# A nanobody against a DnaA N-terminal domain

The binder covered a mostly helical face of a DnaA N-terminal domain-containing protein from Actinomycetota. Exposed aromatic and aliphatic side chains lay there beside a more polar stretch near the N-terminus. All structures and outcomes were computed, with each effect judged by comparing predicted interfaces, and nothing was measured.

Target sequence: MELQEIRNRWNEVLDAVLEVDRVSWLSFFDARLAEFDGTVLTLDFSDARKLSSSHEFSQVRINQHQILTQAIYKVFNIEVRIAEQ

Starting nanobody: EVQLVESGGGLVQPGGSLRLSCTTSTSSFGRMLLGWYRQAPGKQRELVASIAPLDYTVYADSMKGRFTISRDNARNTVFLEMNNLTTEDTAVYYCNALVRGWNGDLESYWGQGTQVTVSS

Numbering is sequential along each chain, and all mutations are in the binder.

## The patch around target L26 and F29

The predicted affinity class for Y56F+L98F was essentially unaltered. In CDR2, F56 kept the tyrosine's contacts with target R22 and L26 but lost V23. In CDR3, F98 still met target F29 and L51 and added K50. The starting design stayed in place.

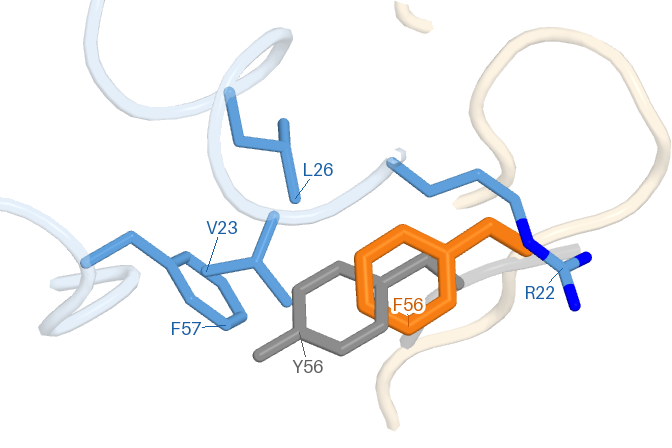
Y56F beside target R22, V23 and L26, with the old side chain gray, the new one orange and target residues blue. The close-ups each come from a single predicted structure, whose polar contacts are dashed; the text follows the consensus of the predictions, so the two can differ.

The binder bearing L33M+R100T was predicted to stick worse than the starting design and could not be placed reliably. In CDR1, L33 had rested against target W25, L26, F29 and L51. In CDR3, R100 had hydrogen-bonded to the target backbone at F29 and A31, which threonine was probably too short to reach.

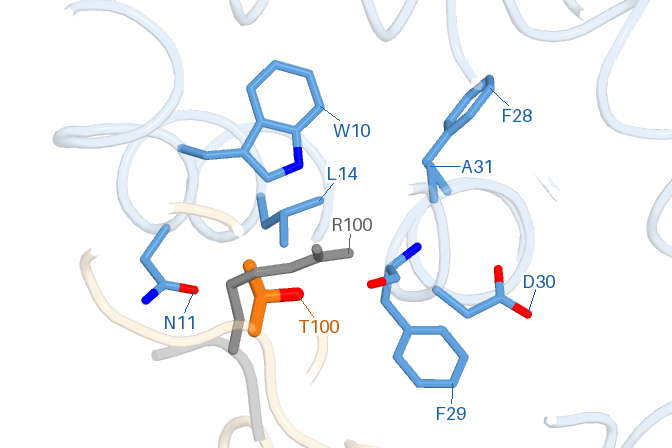
R100T near target W10, N11, F29 and A31.

The computed binding outlook for R31L+L54V was negative, and the arrangement of the complex was uncertain. Binder R31 in CDR1 had grazed target N11 and D15, polar neighbors that may suit leucine poorly. L54 in CDR2 had leaned on target L18.

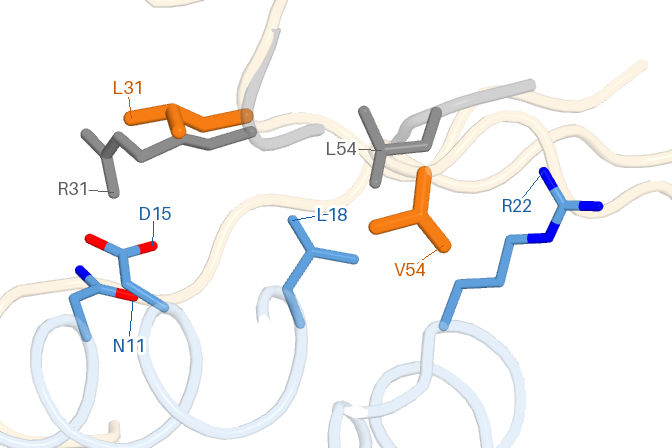
L54V and R31L laid onto the earlier design's pose, with target N11, D15, L18 and R22.

Following L54G+R100Y, the binder was expected to hold about as tightly as before. G54 gave up target L18 but kept its backbone hydrogen bond to R22. Y100 lay against target W10 and L14 and bonded to N11 and A31. The pair was not kept.

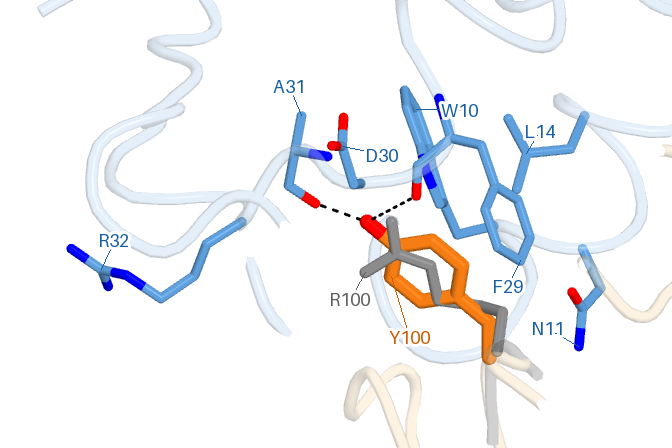
R100Y among target W10, N11, L14 and A31.

The L54G+L98Q variant was judged far better in predicted binding and became the best design so far. G54 again bonded to target R22, Q98 kept F29 but left L51, and binder R100 gained a bond to the target's D30 backbone. Since L54G had also appeared in a neutral pair, the polar glutamine may have mattered, but neither mutation was isolated.

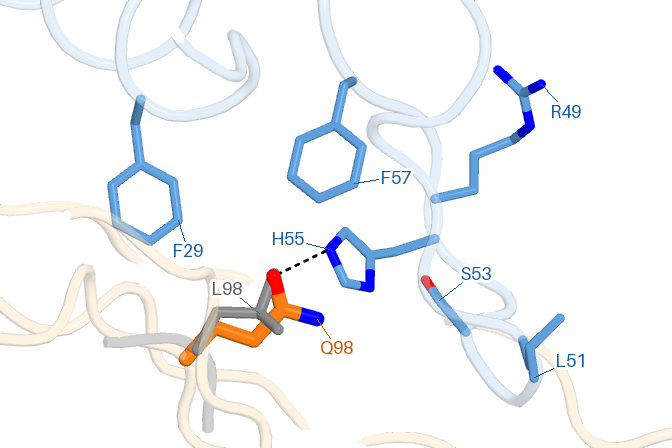
L98Q near target F29, R49 and L51.

## The CDR2 and CDR3 loops

The predicted affinity class for G54S+N103T was severely compromised, and no dependable complex emerged. N103 in CDR3 had only skimmed target Q4, R7 and N8. The CDR2 loop may have come to rely on glycine's backbone freedom, although threonine could also have been responsible.

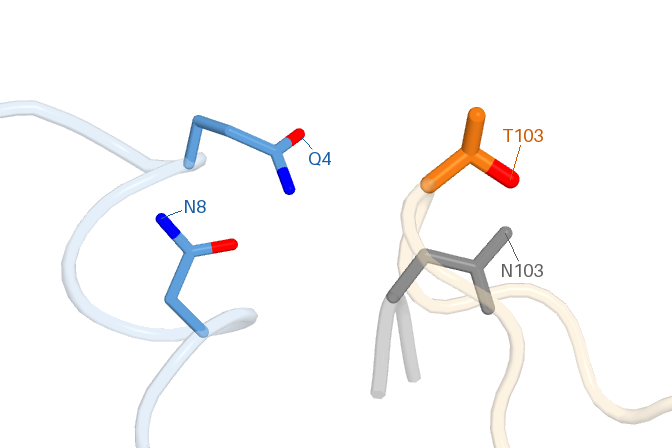
N103T beside target Q4 and N8.

The binder bearing L106Y was predicted to stick far worse than the best design so far, with no trustworthy placement. L106 in CDR3 had sat against target F29, and the larger, more rigid tyrosine probably did not fit there.

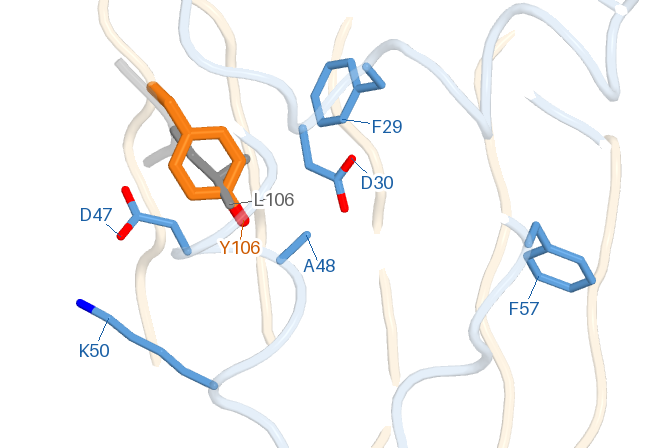
L106Y near target F29, D30 and K50.

The computed outlook for R100K was negative. Lysine preserved the bonds to target N11, F29 and A31, losing only the one to the D30 backbone. Positive charge alone was evidently not enough, and arginine's broad, flat end may have suited the site better.

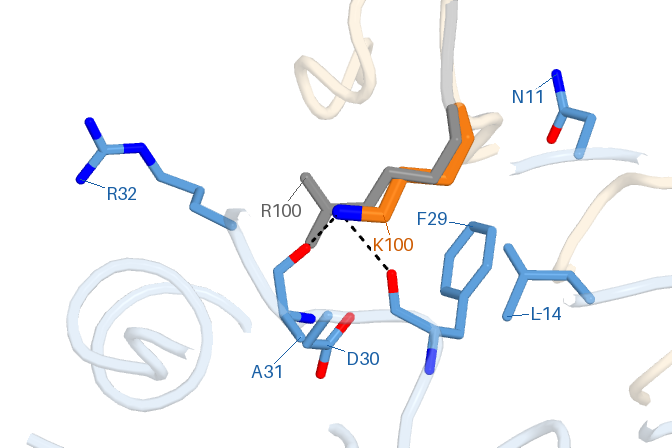
R100K with target N11, F29, D30 and A31.

Following P53I+G54L, the binder was expected to hold far less tightly, and its position was unresolved. P53 had fitted against target L18 and W25. Replacing both proline and glycine plausibly reshaped the CDR2 turn, even though leucine was the original residue at 54.

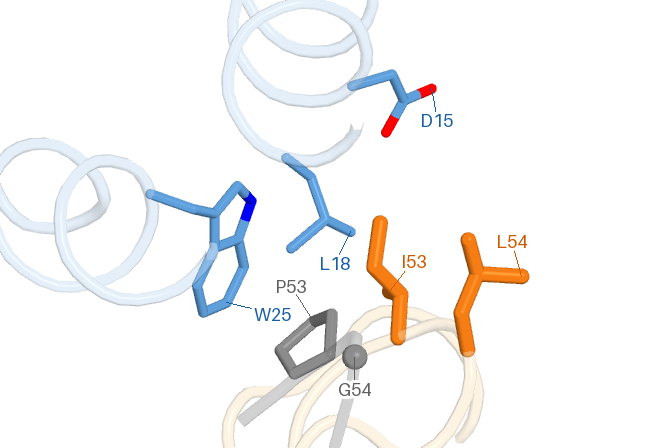
P53I and G54L near target D15, L18 and W25.

The W102S variant was judged better in predicted binding and was carried forward. Both side chains merely brushed target R7 and N8, but binder G104 gained a backbone-to-backbone hydrogen bond with R7. Removing a bulky, little-used ring may have let CDR3 settle closer. Binder R100 lost its bond to target D30, so that bond appeared dispensable.

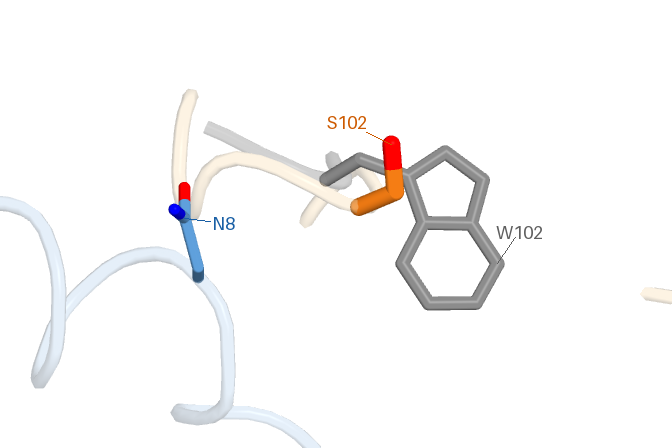
W102S beside target N8.

## The hydrophobic patch and the N-terminal helix

The predicted affinity class for Y56P+V99I was severely compromised. P56 retained target R22 but lost V23 and L26, while I99 in CDR3 made only glancing contacts, as valine had. Binder G104 also lost its bond to target R7. Proline may have uncovered hydrophobic surface or strained CDR2.

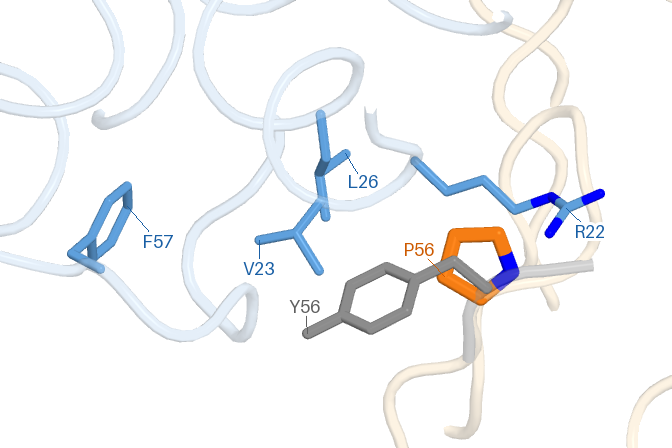
Y56P with target R22, V23 and L26.

The binder bearing L33D+R100E was predicted to stick far worse than the best design so far and had no convincing docked position. Aspartate put a charge where leucine had met target W25, L26 and F29. Glutamate could not donate arginine's hydrogen bonds to backbone carbonyls. Either could explain the loss.

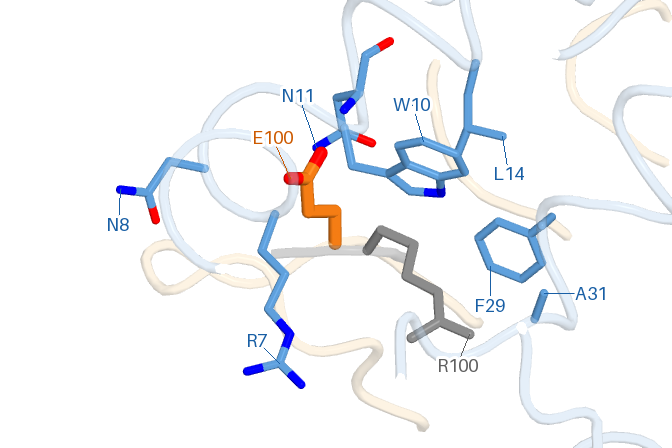
R100E laid onto the earlier design's pose, with target N11, F29 and A31.

The computed outlook for L33V+N103D was neutral, and the pair was not kept. V33 held target W25 and F29 but fell short of L26, and D103 stayed as peripheral as asparagine. A smaller hydrophobic residue at binder position 33 seemed tolerable.

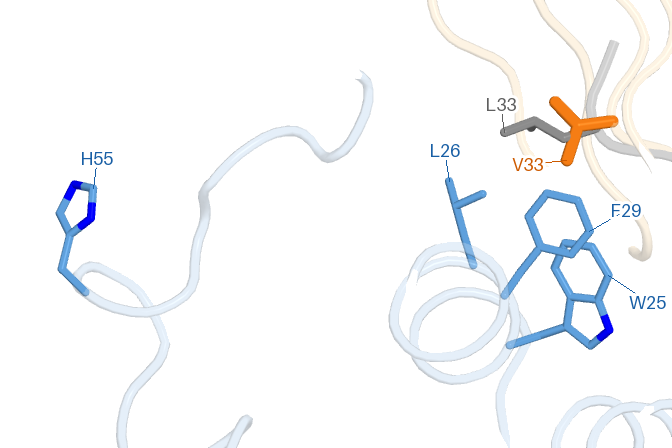
L33V against target W25, L26 and F29.

Following S102L+G104Y, the binder was expected to hold less tightly. L102 remained marginal, while Y104 reached the target's R7, W10 and L33 but lost glycine's backbone bond to R7. The added contacts did not pay off, perhaps because the CDR3 tip needed small residues.

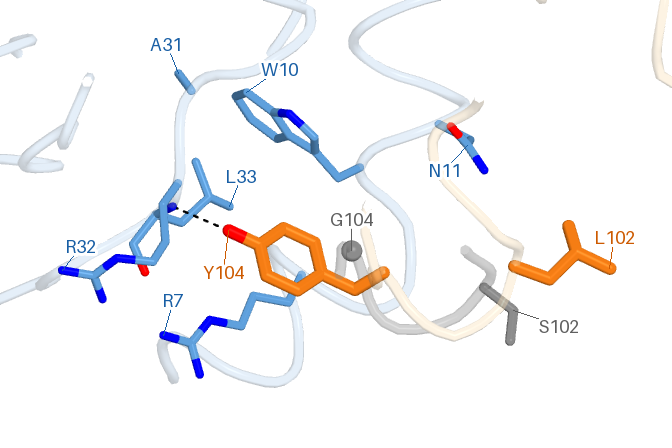
G104Y and S102L near target R7, W10 and L33.

The L33M+N103V variant was judged far worse in predicted binding. M33 touched the same target residues as leucine. V103 bonded through its backbone to target Q4, while the bond from binder G104 to target R7 disappeared. These modest shifts did not explain so large a drop.

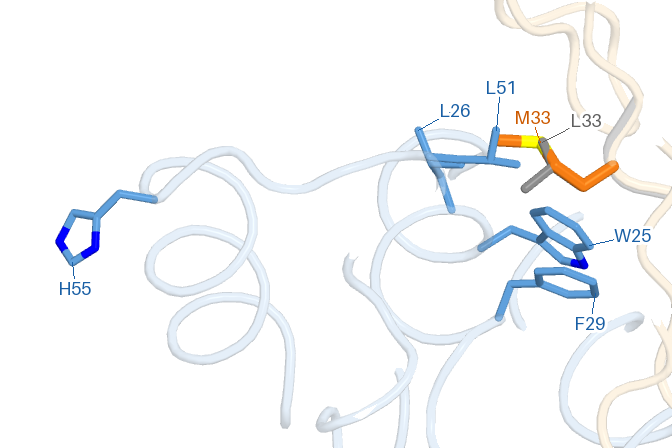
L33M with target W25, L26 and F29.

The predicted affinity class for Q98I+N103R was compromised. I98 kept target F29 and added R49, and R103 made a backbone bond to Q4, but binder G104 again let go of target R7. Placing arginine near that positive residue may have hurt, as may losing glutamine's polarity.

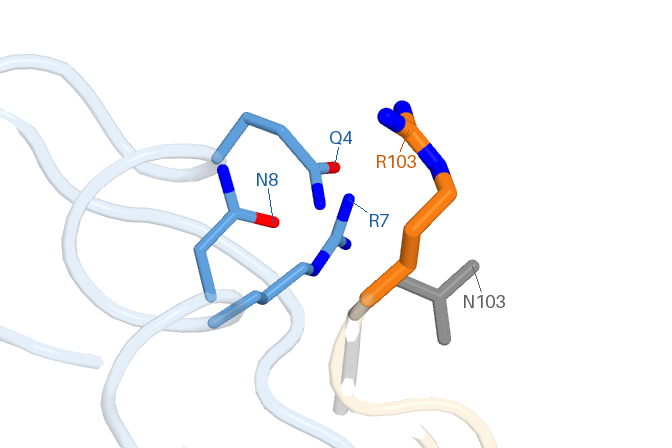
N103R near target Q4, R7 and N8.

## The surface from target W10 to L26

The binder bearing A52I was predicted to stick worse than the best design so far. Alanine in CDR2 had touched target W25, and isoleucine added R22 and L26. The extra bulk probably crowded an already snug spot.

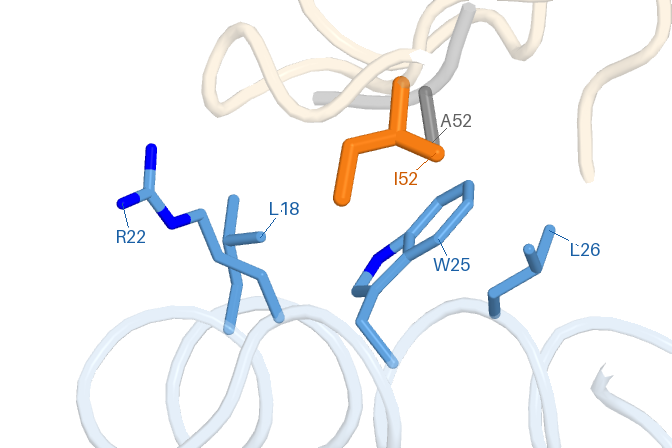
A52I among target R22, W25 and L26.

The computed outlook for Y56L+R100Y was positive, and both mutations were kept. L56 preserved the contacts with target R22, V23 and L26. Y100 retained the hydrogen bonds to target N11, F29 and A31 while laying its ring against W10 and L14. Binder D105 gained a salt bridge with target R7, to which G104 remained hydrogen-bonded. Better hydrophobic coverage may have helped, but R100Y had earlier been part of a neutral pair and cannot take sole credit.

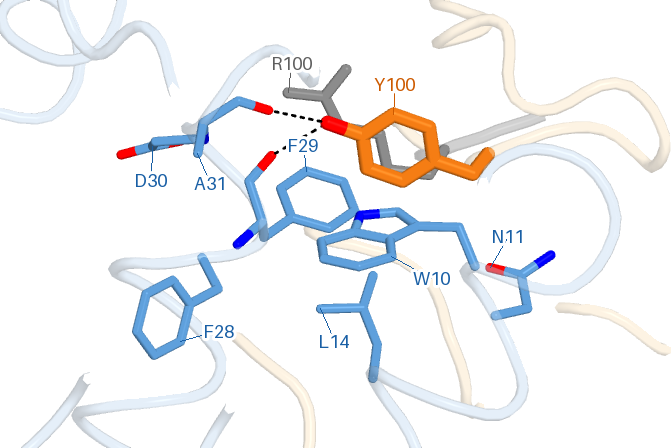
R100Y with target W10, N11, L14, F29 and A31.

## What the target wants from a binder

The best design overall carried L54G+Y56L+L98Q+R100Y+W102S. Its interface was modelled with confidence, and its predicted binding was far better than at the start.

Final nanobody: EVQLVESGGGLVQPGGSLRLSCTTSTSSFGRMLLGWYRQAPGKQRELVASIAPGDLTVYADSMKGRFTISRDNARNTVFLEMNNLTTEDTAVYYCNAQVYGSNGDLESYWGQGTQVTVSS

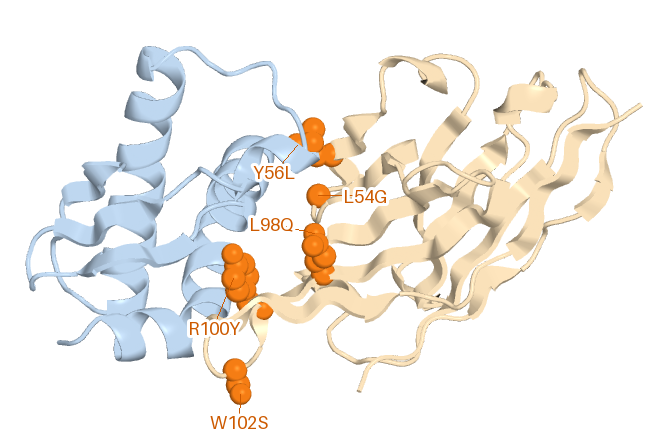
The final complex, with the target pale blue, the binder pale orange and side chains that differ from the start as orange spheres.

The predictions favored covering target L18, V23, W25, L26 and F29 with nonpolar side chains of suitable size. In the binder, that meant leucine or valine at 33, alanine at 52, proline at 53, leucine or an aromatic at 56, and leucine at 106. G54 supplied a backbone bond to target R22, and Q98 sat against F29.

At binder position 100, they favored tyrosine or arginine, long side chains able to donate hydrogen bonds to the target backbone around F29 and A31. Along the polar stretch, they favored a compact CDR3 tip with S102 and G104. The final model also had salt bridges from binder D105 to target R7 and from binder R31 to target D15.

The clearest changes to avoid, each predicted to weaken binding on its own, were isoleucine at binder position 52, tyrosine at 106 and lysine at 100. Evidence from pairs also argued against methionine or aspartate at 33, threonine or glutamate at 100, proline at 56, bulk at 104, and replacing the P53–G54 turn.